Client: The target is an HTH asnC-type domain-containing protein, or possibly one domain of it. Its sequence is: MQNAVKLDEIDHKIMNLLYENARISVSEIGRIISMTQPAVKERINKLEDQGVIAAYRTKFEPSKINQNIQAFIMFKTSQCSDFIQYCNAAPEVTDLYRISGEFNYMMKVMSDSMDSLAAFLDSLMQFGLSSPLIVLKSEFEEKLSF

The starting design is an 86-residue minibinder: SNAAKAMVAEFRRLARLYQQRADALGDPESALISQFLNFLARQYDKAGRGNARAVRDGDRDRARFLAERMRFLVLNMRGLERLYNQ

In silico complex, binder last:
Amino acid sequence: MQNAVKLDEIDHKIMNLLYENARISVSEIGRIISMTQPAVKERINKLEDQGVIAAYRTKFEPSKINQNIQAFIMFKTSQCSDFIQYCNAAPEVTDLYRISGEFNYMMKVMSDSMDSLAAFLDSLMQFGLSSPLIVLKSEFEEKLSF
Amino acid sequence: SNAAKAMVAEFRRLARLYQQRADALGDPESALISQFLNFLARQYDKAGRGNARAVRDGDRDRARFLAERMRFLVLNMRGLERLYNQ
Repeated sequence: MQNAVKLDEIDHKIMNLLYENARISVSEIGRIISMTQPAVKERINKLEDQGVIAAYRTKFEPSKINQNIQAFIMFKTSQCSDFIQYCNAAPEVTDLYRISGEFNYMMKVMSDSMDSLAAFLDSLMQFGLSSPLIVLKSEFEEKLSF
Repeated sequence: SNAAKAMVAEFRRLARLYQQRADALGDPESALISQFLNFLARQYDKAGRGNARAVRDGDRDRARFLAERMRFLVLNMRGLERLYNQ
């Protein structure tokens, strides 16, 4: 029981094309890799069914949607279930990770102002200790190659 | 306390240094750091007032919690001070 999904060269080509442009048409993929549209569709369906393609998400530019403040918050809590539930409901929290070390969680928060960030940090005090780290520059994100 | 007020002043002074750099160089990163240092200063000041209240009330657990928060706020500022001097 177990084994990674086996991906061949055609799967990798399709994955690279979808990585560069998730809106690429089946017709265009077929043209690039010299396959029929039904064959391309079947490959994409396989990747989706096997969970290799986990989701299709739109990436927004933070500065264009008033999310100019990006912070990582290192967090230490003994109230893990309640904390996770609170963060899941909070629209500011885009990512939450259980991590090793003195802090047992790390979260990414997107905010439109330092005042909003302060209010969110205050709301977390009921669960434990926070240590905010401001993102000064995003050098790259989600860099992948297949 | 005087010590807490002195520390808030350190946050604010470093924020001014970064703001001066931002103004001189047109550097948006330094401007953001300045804003963040003022944010940290406000968090420190609030925690310090809460710590003093907890000490007066004999709430040892809350006093220790807030002191630890204040410690991490200072460590954050010291990292930005080291970055400034590079």

What does the site look like?

Consultant: A target helix presents M114, L117, A118, L121 and M125, bordered by acidic D115 and D122. Beside it runs a strand from L129 to I134, with E102, F103, L136 and K137 on nearby loops. The binder meets this largely hydrophobic surface with its second and third helices. Every structure and outcome here is a computed prediction, and none comes from an experiment.

Client: The first step is F36L. Binder F36, on helix 2, rests against target M114, P132, L133 and I134. Does this mutation bring about stronger binding than that of the starting design?

Consultant: No, predicted binding weakens, so the start remains the running best. The variant cannot be placed reliably on the target, leaving no new contacts to describe. Leucine may be too small to replace the ring.

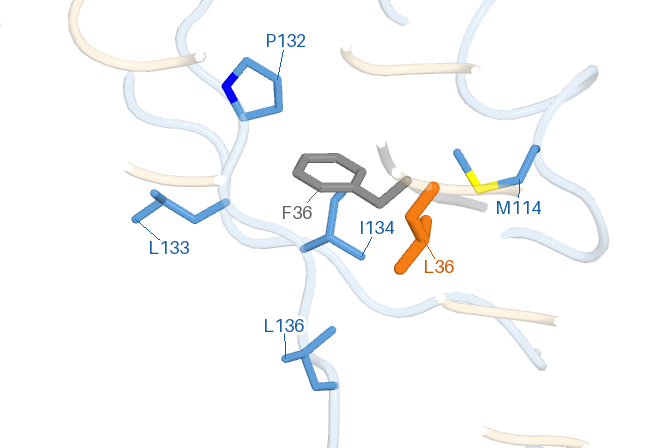
F36L is shown with target M114, P132, L133 and I134, the old side chain in gray, the new in orange and target residues in blue. These views use one predicted model apiece and draw its polar contacts as dashes; the text follows the consensus of the predictions, so the two can differ.

Client: On helix 3, F65 touches target G128 and L129. E68 forms a salt bridge with target K76, touches L129 and lies near E102, while R69 meets target M125 and L129 and hydrogen-bonds to S130. Is binding impaired by F65E/E68Y/R69T?

Consultant: No, it's predicted to be preserved, and the start stays. E65 takes over the bridge to target K76, Y68 lies against target E102 and F103, and T69 hardly reaches the strand. Helix 2 contacts also shift, so gains and losses may cancel.

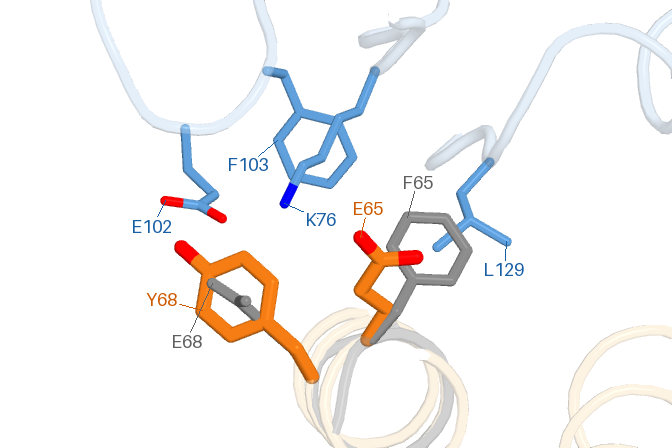
F65E and E68Y are shown near target K76, E102, F103 and L129, with the old binder laid onto the new pose.

Client: Binder F65 and F72 both meet target L129, F72 also meets F103, and binder G79 has no lasting contact. Comment on whether F65E/F72Y/G79A favours or disfavours binding.

Consultant: It does neither in the model, and is set aside. Y72 hydrogen-bonds to target E102, E65 only grazes target G128, and A79 stays clear. The new bond may offset the lost packing.

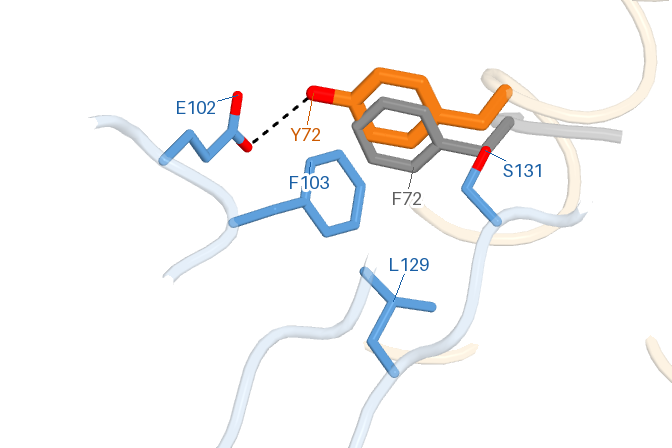
F72Y is shown with target E102, F103, L129 and S131.

Client: Binder F39 covers target M114, L117, A118 and L121, and F65 sits by target G128 and L129. Is the F39Y/F65V variant a weaker or stronger partner?

Consultant: Apparently neither, as computed, so the start stands. Y39 keeps target A118 and L121, V65 has no stable contact, and binder K46 loses its salt bridge to target D122. The contacts don't explain why this costs so little.

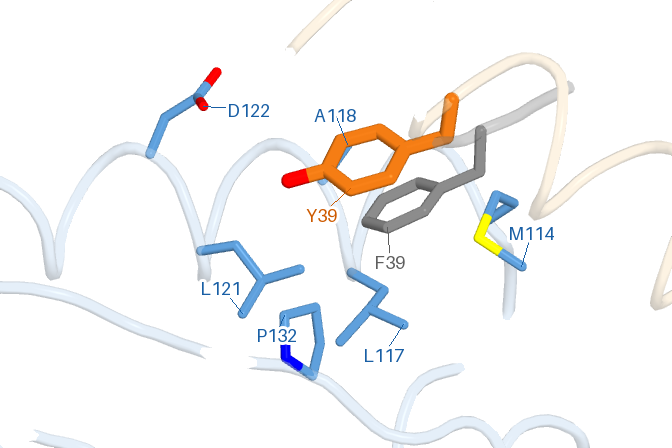
F39Y is shown with target M114, L117, A118 and L121.

Client: Binder E68 lies between target K76 and E102, R69 bonds to target S130, and the binder's own N76 bonds to the backbone of target P132. Does E68D/R69Q/N76P bring about stronger binding than that of the running best?

Consultant: Yes, far stronger binding is predicted, and this becomes the running best. D68 keeps target L129 but leaves both K76 and the like-charged E102. Q69 lies along target M125 and L129 and bonds to the S130 backbone, while P76 nestles against target P132. Binder Q43 also gains target L121 and D122, and F65 gains M125. Less repulsion and a closer fit may contribute, but no single mutation can take the credit.

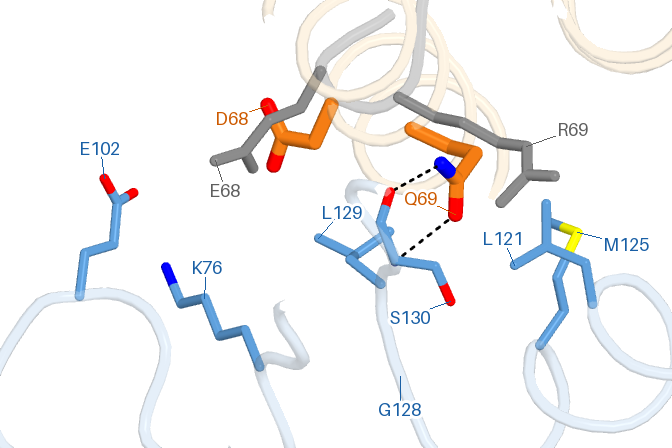
R69Q and E68D are shown with target K76, E102, M125, L129 and S130.

Client: Binder F65 now touches target M125, G128 and L129, F72 meets target F103, L129 and S131, and G79 remains free. Is binding impaired by F65E/F72Y/G79A on this background?

Consultant: Yes, it's predicted to be impaired, so the set is dropped. Y72 again bonds to target E102, but E65 only brushes target L129, and A79 adds no contact. These mutations are neutral on the starting design; perhaps F65 is worth more once it reaches target M125.

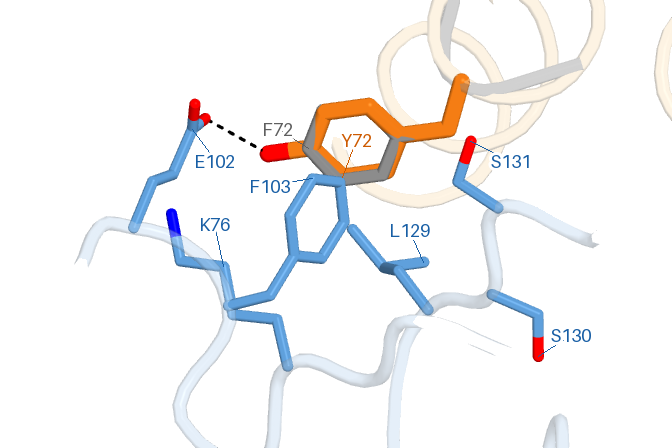
F72Y is shown among target E102, F103, L129 and S131.

Client: On helix 2, I33 leans on target L136, while A47 has no regular partner. Comment on whether I33A/A47V favours or disfavours binding.

Consultant: It favours modelled binding, and both mutations are carried forward. A33 just skims target L136, V47 lightly reaches target M125, and binder E29 picks up target K137. The helix may settle more comfortably, though these faint contacts explain little and neither mutation is isolated.

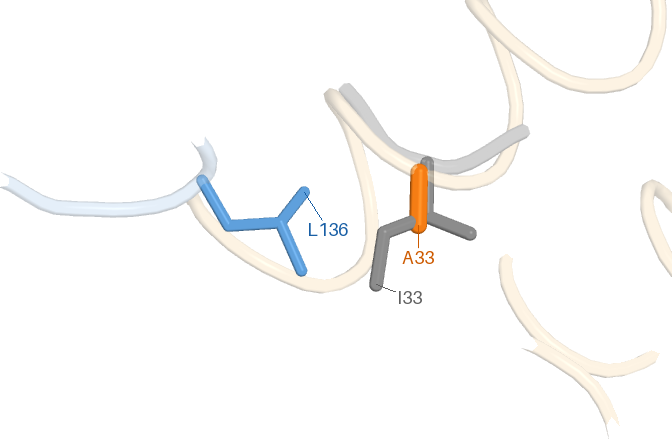
I33A is shown beside target L136.

Client: Binder F39 still sits over target M114, L117, A118 and L121. Is the F39M variant a weaker or stronger partner?

Consultant: Stronger, it appears from the prediction, making it the running best. M39 holds the same partners, while binder L32 and Q35 gain target M114 and R42 forms a salt bridge with target D115. A flexible hydrophobic chain probably fits this patch while letting its neighbours approach.

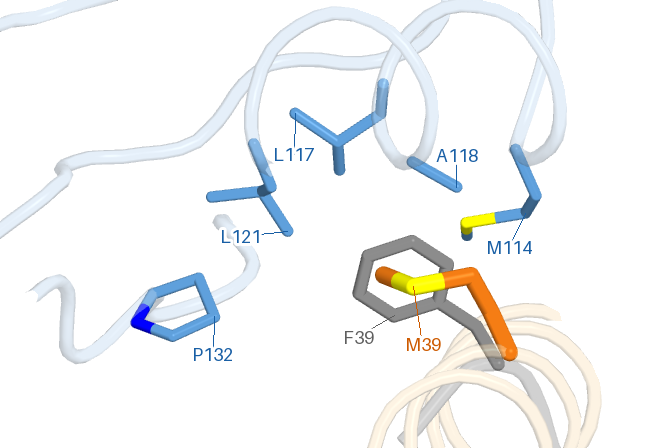
F39M is shown with target M114, L117, A118 and L121.

Client: L66, on helix 3, scarcely reaches target M125. Does L66F bring about stronger binding than that of the running best?

Consultant: No; computed binding matches the reference, so L66 stays. F66 makes fuller contact with target M125, but binder F65 and Q69 already touch that residue, so more coverage may add little.

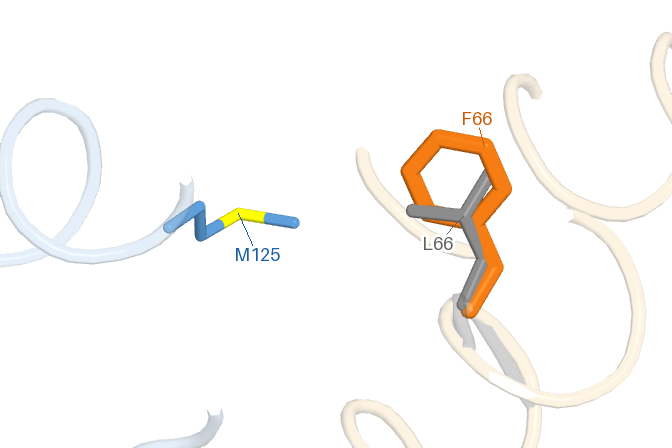
L66F is shown beside target M125.

Client: Binder F72 contacts target E102, F103, L129 and S131, and its backbone hydrogen-bonds to S131. Is binding impaired by F72M?

Consultant: No, it's preserved in the model, though without a gain F72 remains. M72 retains target F103 and S131 along with the backbone bond, which suggests that an aromatic ring is optional here.

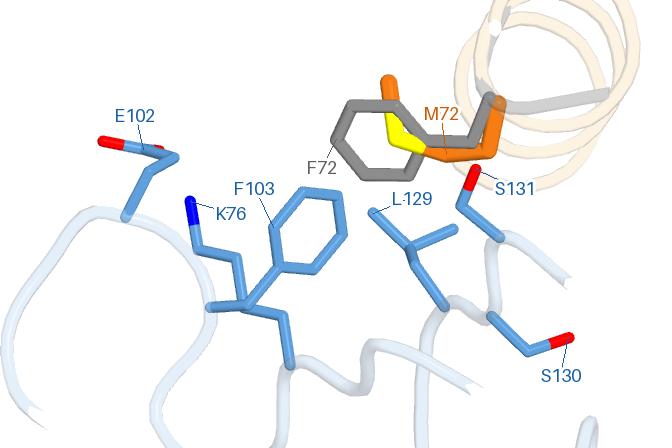
F72M is shown with target E102, F103, L129 and S131.

Client: E29, early in helix 2, lies against target L136 and K137. Comment on whether E29P favours or disfavours binding.

Consultant: It is predicted to do neither, and E29 is kept. P29 makes only glancing contact with target L136. These edge contacts seem dispensable, and proline is often tolerated where a helix begins.

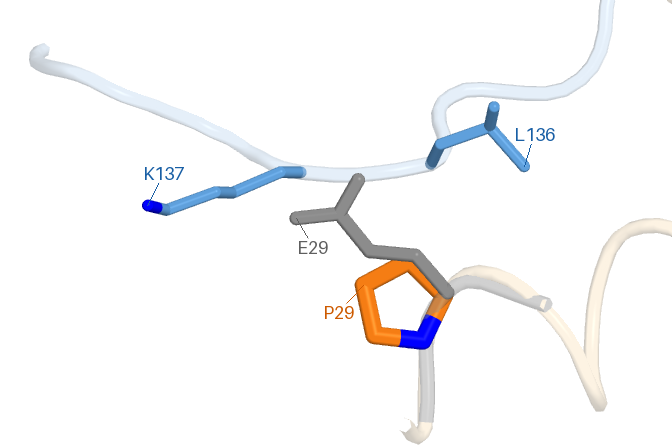
E29P is shown with target L136 and K137.

Client: Binder F36 sits among target M114, P132, L133 and I134, while Q43 touches target A118 and bonds to D122. Is the F36I/Q43F variant a weaker or stronger partner?

Consultant: Weaker, the prediction suggests, so it is discarded. I36 keeps only target M114 and I134, both of which binder L32 loses. F43 meets target L121, D122 and M125 but cannot make the hydrogen bond. Either reduced strand contact or the missing bond could be responsible.

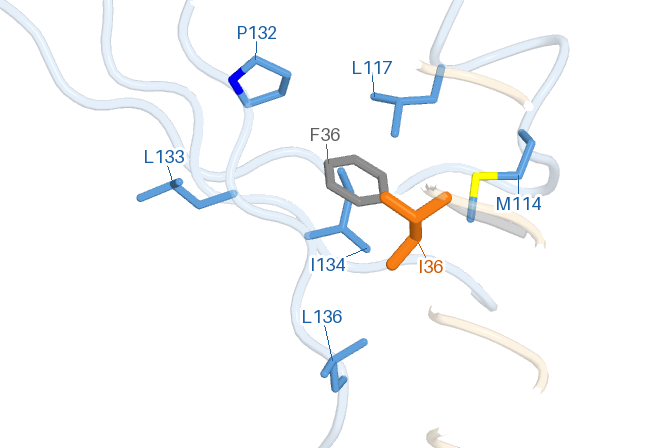
F36I is shown with target M114, P132, L133 and I134.

Client: R42, on helix 2, pairs with target D115. Does R42H bring about stronger binding than that of the running best?

Consultant: No; predicted binding is about level, and R42 stays. H42 has no persistent target contact, so that salt bridge seems to contribute little, as is common where water competes for the charges.

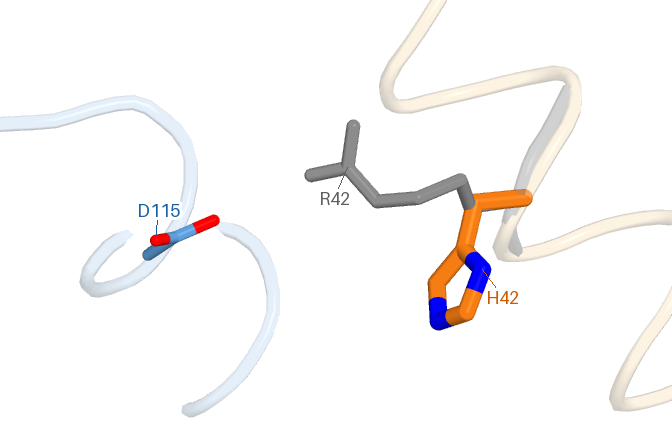
R42H is shown beside target D115.

Client: F11, on helix 1, is off the interface, and binder D68 touches target L129. Is binding impaired by F11M/D68E?

Consultant: No, it's expected to be preserved, and the running best is unchanged. M11 stays off the target. E68 keeps target L129 and approaches the negative E102, but binder R71 gains a salt bridge to E102, which may compensate. Aspartate at 68 therefore looks unlikely to explain the earlier large gain alone.

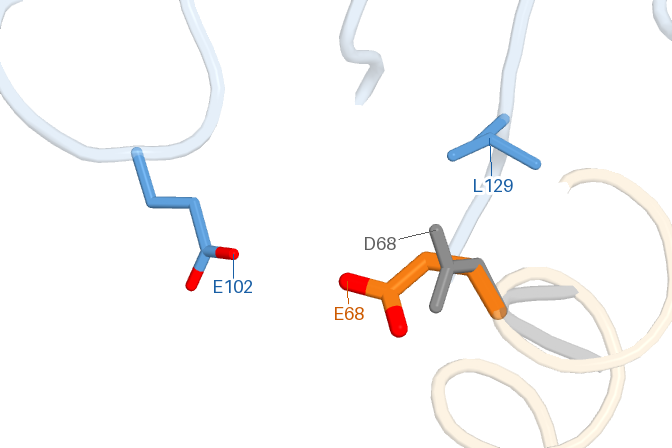
D68E is shown with target E102 and L129.

Client: Binder K46 forms a salt bridge with target D122, and Q69 touches target M125 and L129 while bonding to the S130 backbone. Comment on whether K46Y/Q69F favours or disfavours binding.

Consultant: It strongly disfavours predicted binding and is rejected. Y46 loses touch with the target, F69 meets target M125, L129 and S130 without the hydrogen bond, and binder V47 loses M125. The polar links probably help position both helices, though their separate shares are unknown.

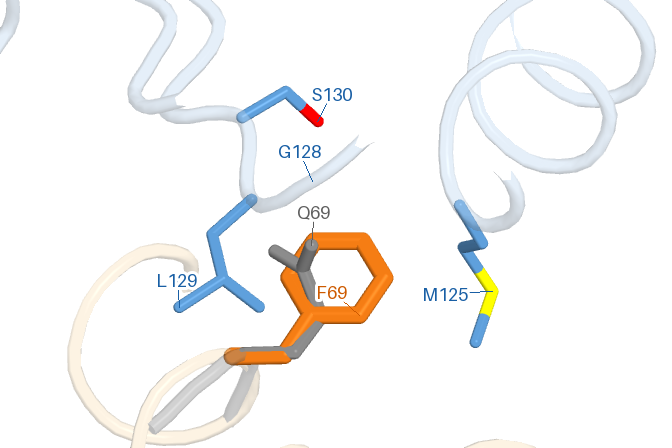
Q69F is shown with target M125, G128, L129 and S130.

Client: On helix 3, L66 grazes target M125 and L80 grazes target L136. Is the L66P/L80A variant a weaker or stronger partner?

Consultant: Weaker, as modelled, so both leucines stay. Neither new residue holds a target contact, although binder R71 gains a bridge to target E102. Proline may distort the helix at 66, even though the design accommodates one at 76; trimming L80 could also matter.

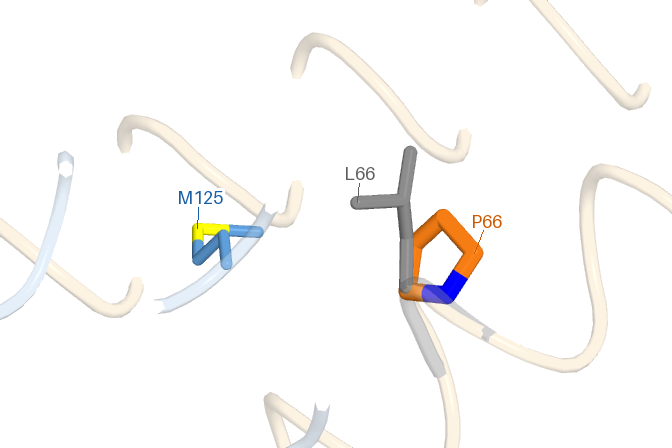
L66P is shown beside target M125.

Client: Binder E29 meets target L136 and K137, F36 spans target M114 and P132 to I134, and D68 meets target L129. Does E29L/F36Y/D68L bring about stronger binding than that of the running best?

Consultant: No, computed binding weakens, and none is kept. Both leucines retain the old partners. Y36 still touches target M114 and I134, but trades packing against P132 and L133 for a bond to the P132 backbone. Binder L32 loses target M114, and F72 loses E102. A hydroxyl may suit this hydrophobic spot poorly, though it isn't tested alone.

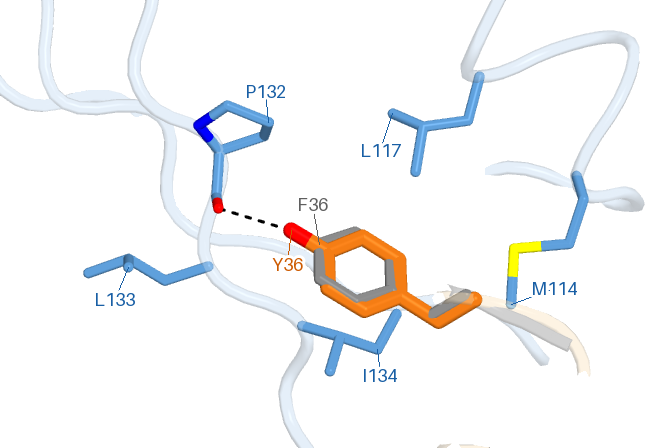
F36Y is shown with target M114, P132, L133 and I134.

Client: With binder E29 against the target's L136 and K137, F36 between its helix and strand, and K46 paired with its D122, is binding impaired by E29W/F36V/K46N?

Consultant: Yes, severely in the prediction, so the running best stands. W29 touches only target K137, V36 loses target P132 and L133, and N46 loses the bridge. Binder L32 and Q35 also come away from target M114. An underfilled space and a lost charge pair plausibly add up.

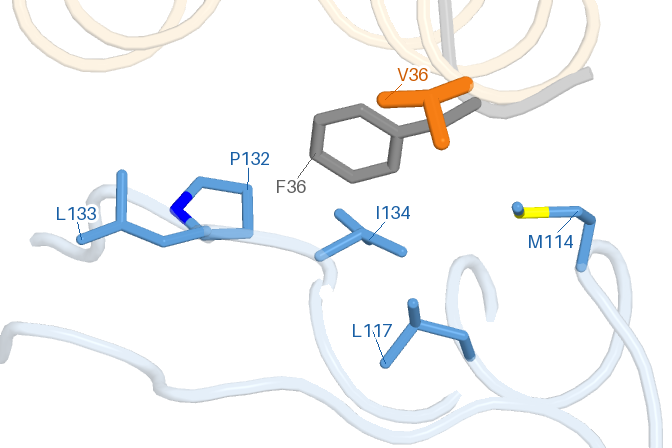
F36V is shown among target M114, P132, L133 and I134.

Client: Which design is best overall?

Consultant: The one carrying I33A/F39M/A47V/E68D/R69Q/N76P. It is predicted to bind far better than the start, with a confidently modelled interface. Its sequence is: SNAAKAMVAEFRRLARLYQQRADALGDPESALASQFLNMLARQYDKVGRGNARAVRDGDRDRARFLADQMRFLVLPMRGLERLYNQ

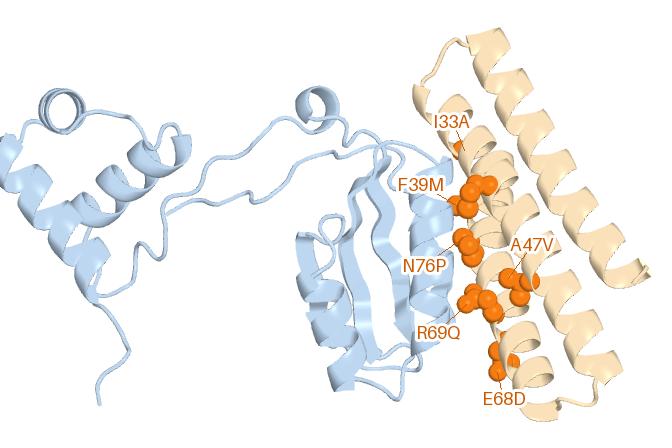
The whole final complex shows the target in pale blue and the binder in pale orange, with side chains that differ from the start as orange spheres.

Client: What does this target want from a binder?

Consultant: The predictions favour a hydrophobic centre with polar links alongside. On helix 2, that means phenylalanine at 36, reaching from target M114 to the strand, and flexible methionine at 39 against the target helix, with Q43 and K46 engaging target D122. Alanine at 33 and valine at 47 are favoured as a pair.

On helix 3, they favour F65 over target M125 and L129, Q69 bonding to the target's S130 backbone and P76 against target P132, though the evidence comes from combined mutations. Position 72 accepts phenylalanine or methionine, 68 accepts either acid, and 29 and 42 show some freedom.

They argue against leucine at 36, and every combination that replaces F36 also fares worse. Other things to avoid are removing the polar links at 46 and 69 together, pairing proline at 66 with alanine at 80, and probably placing an acid at 65 once that position reaches target M125.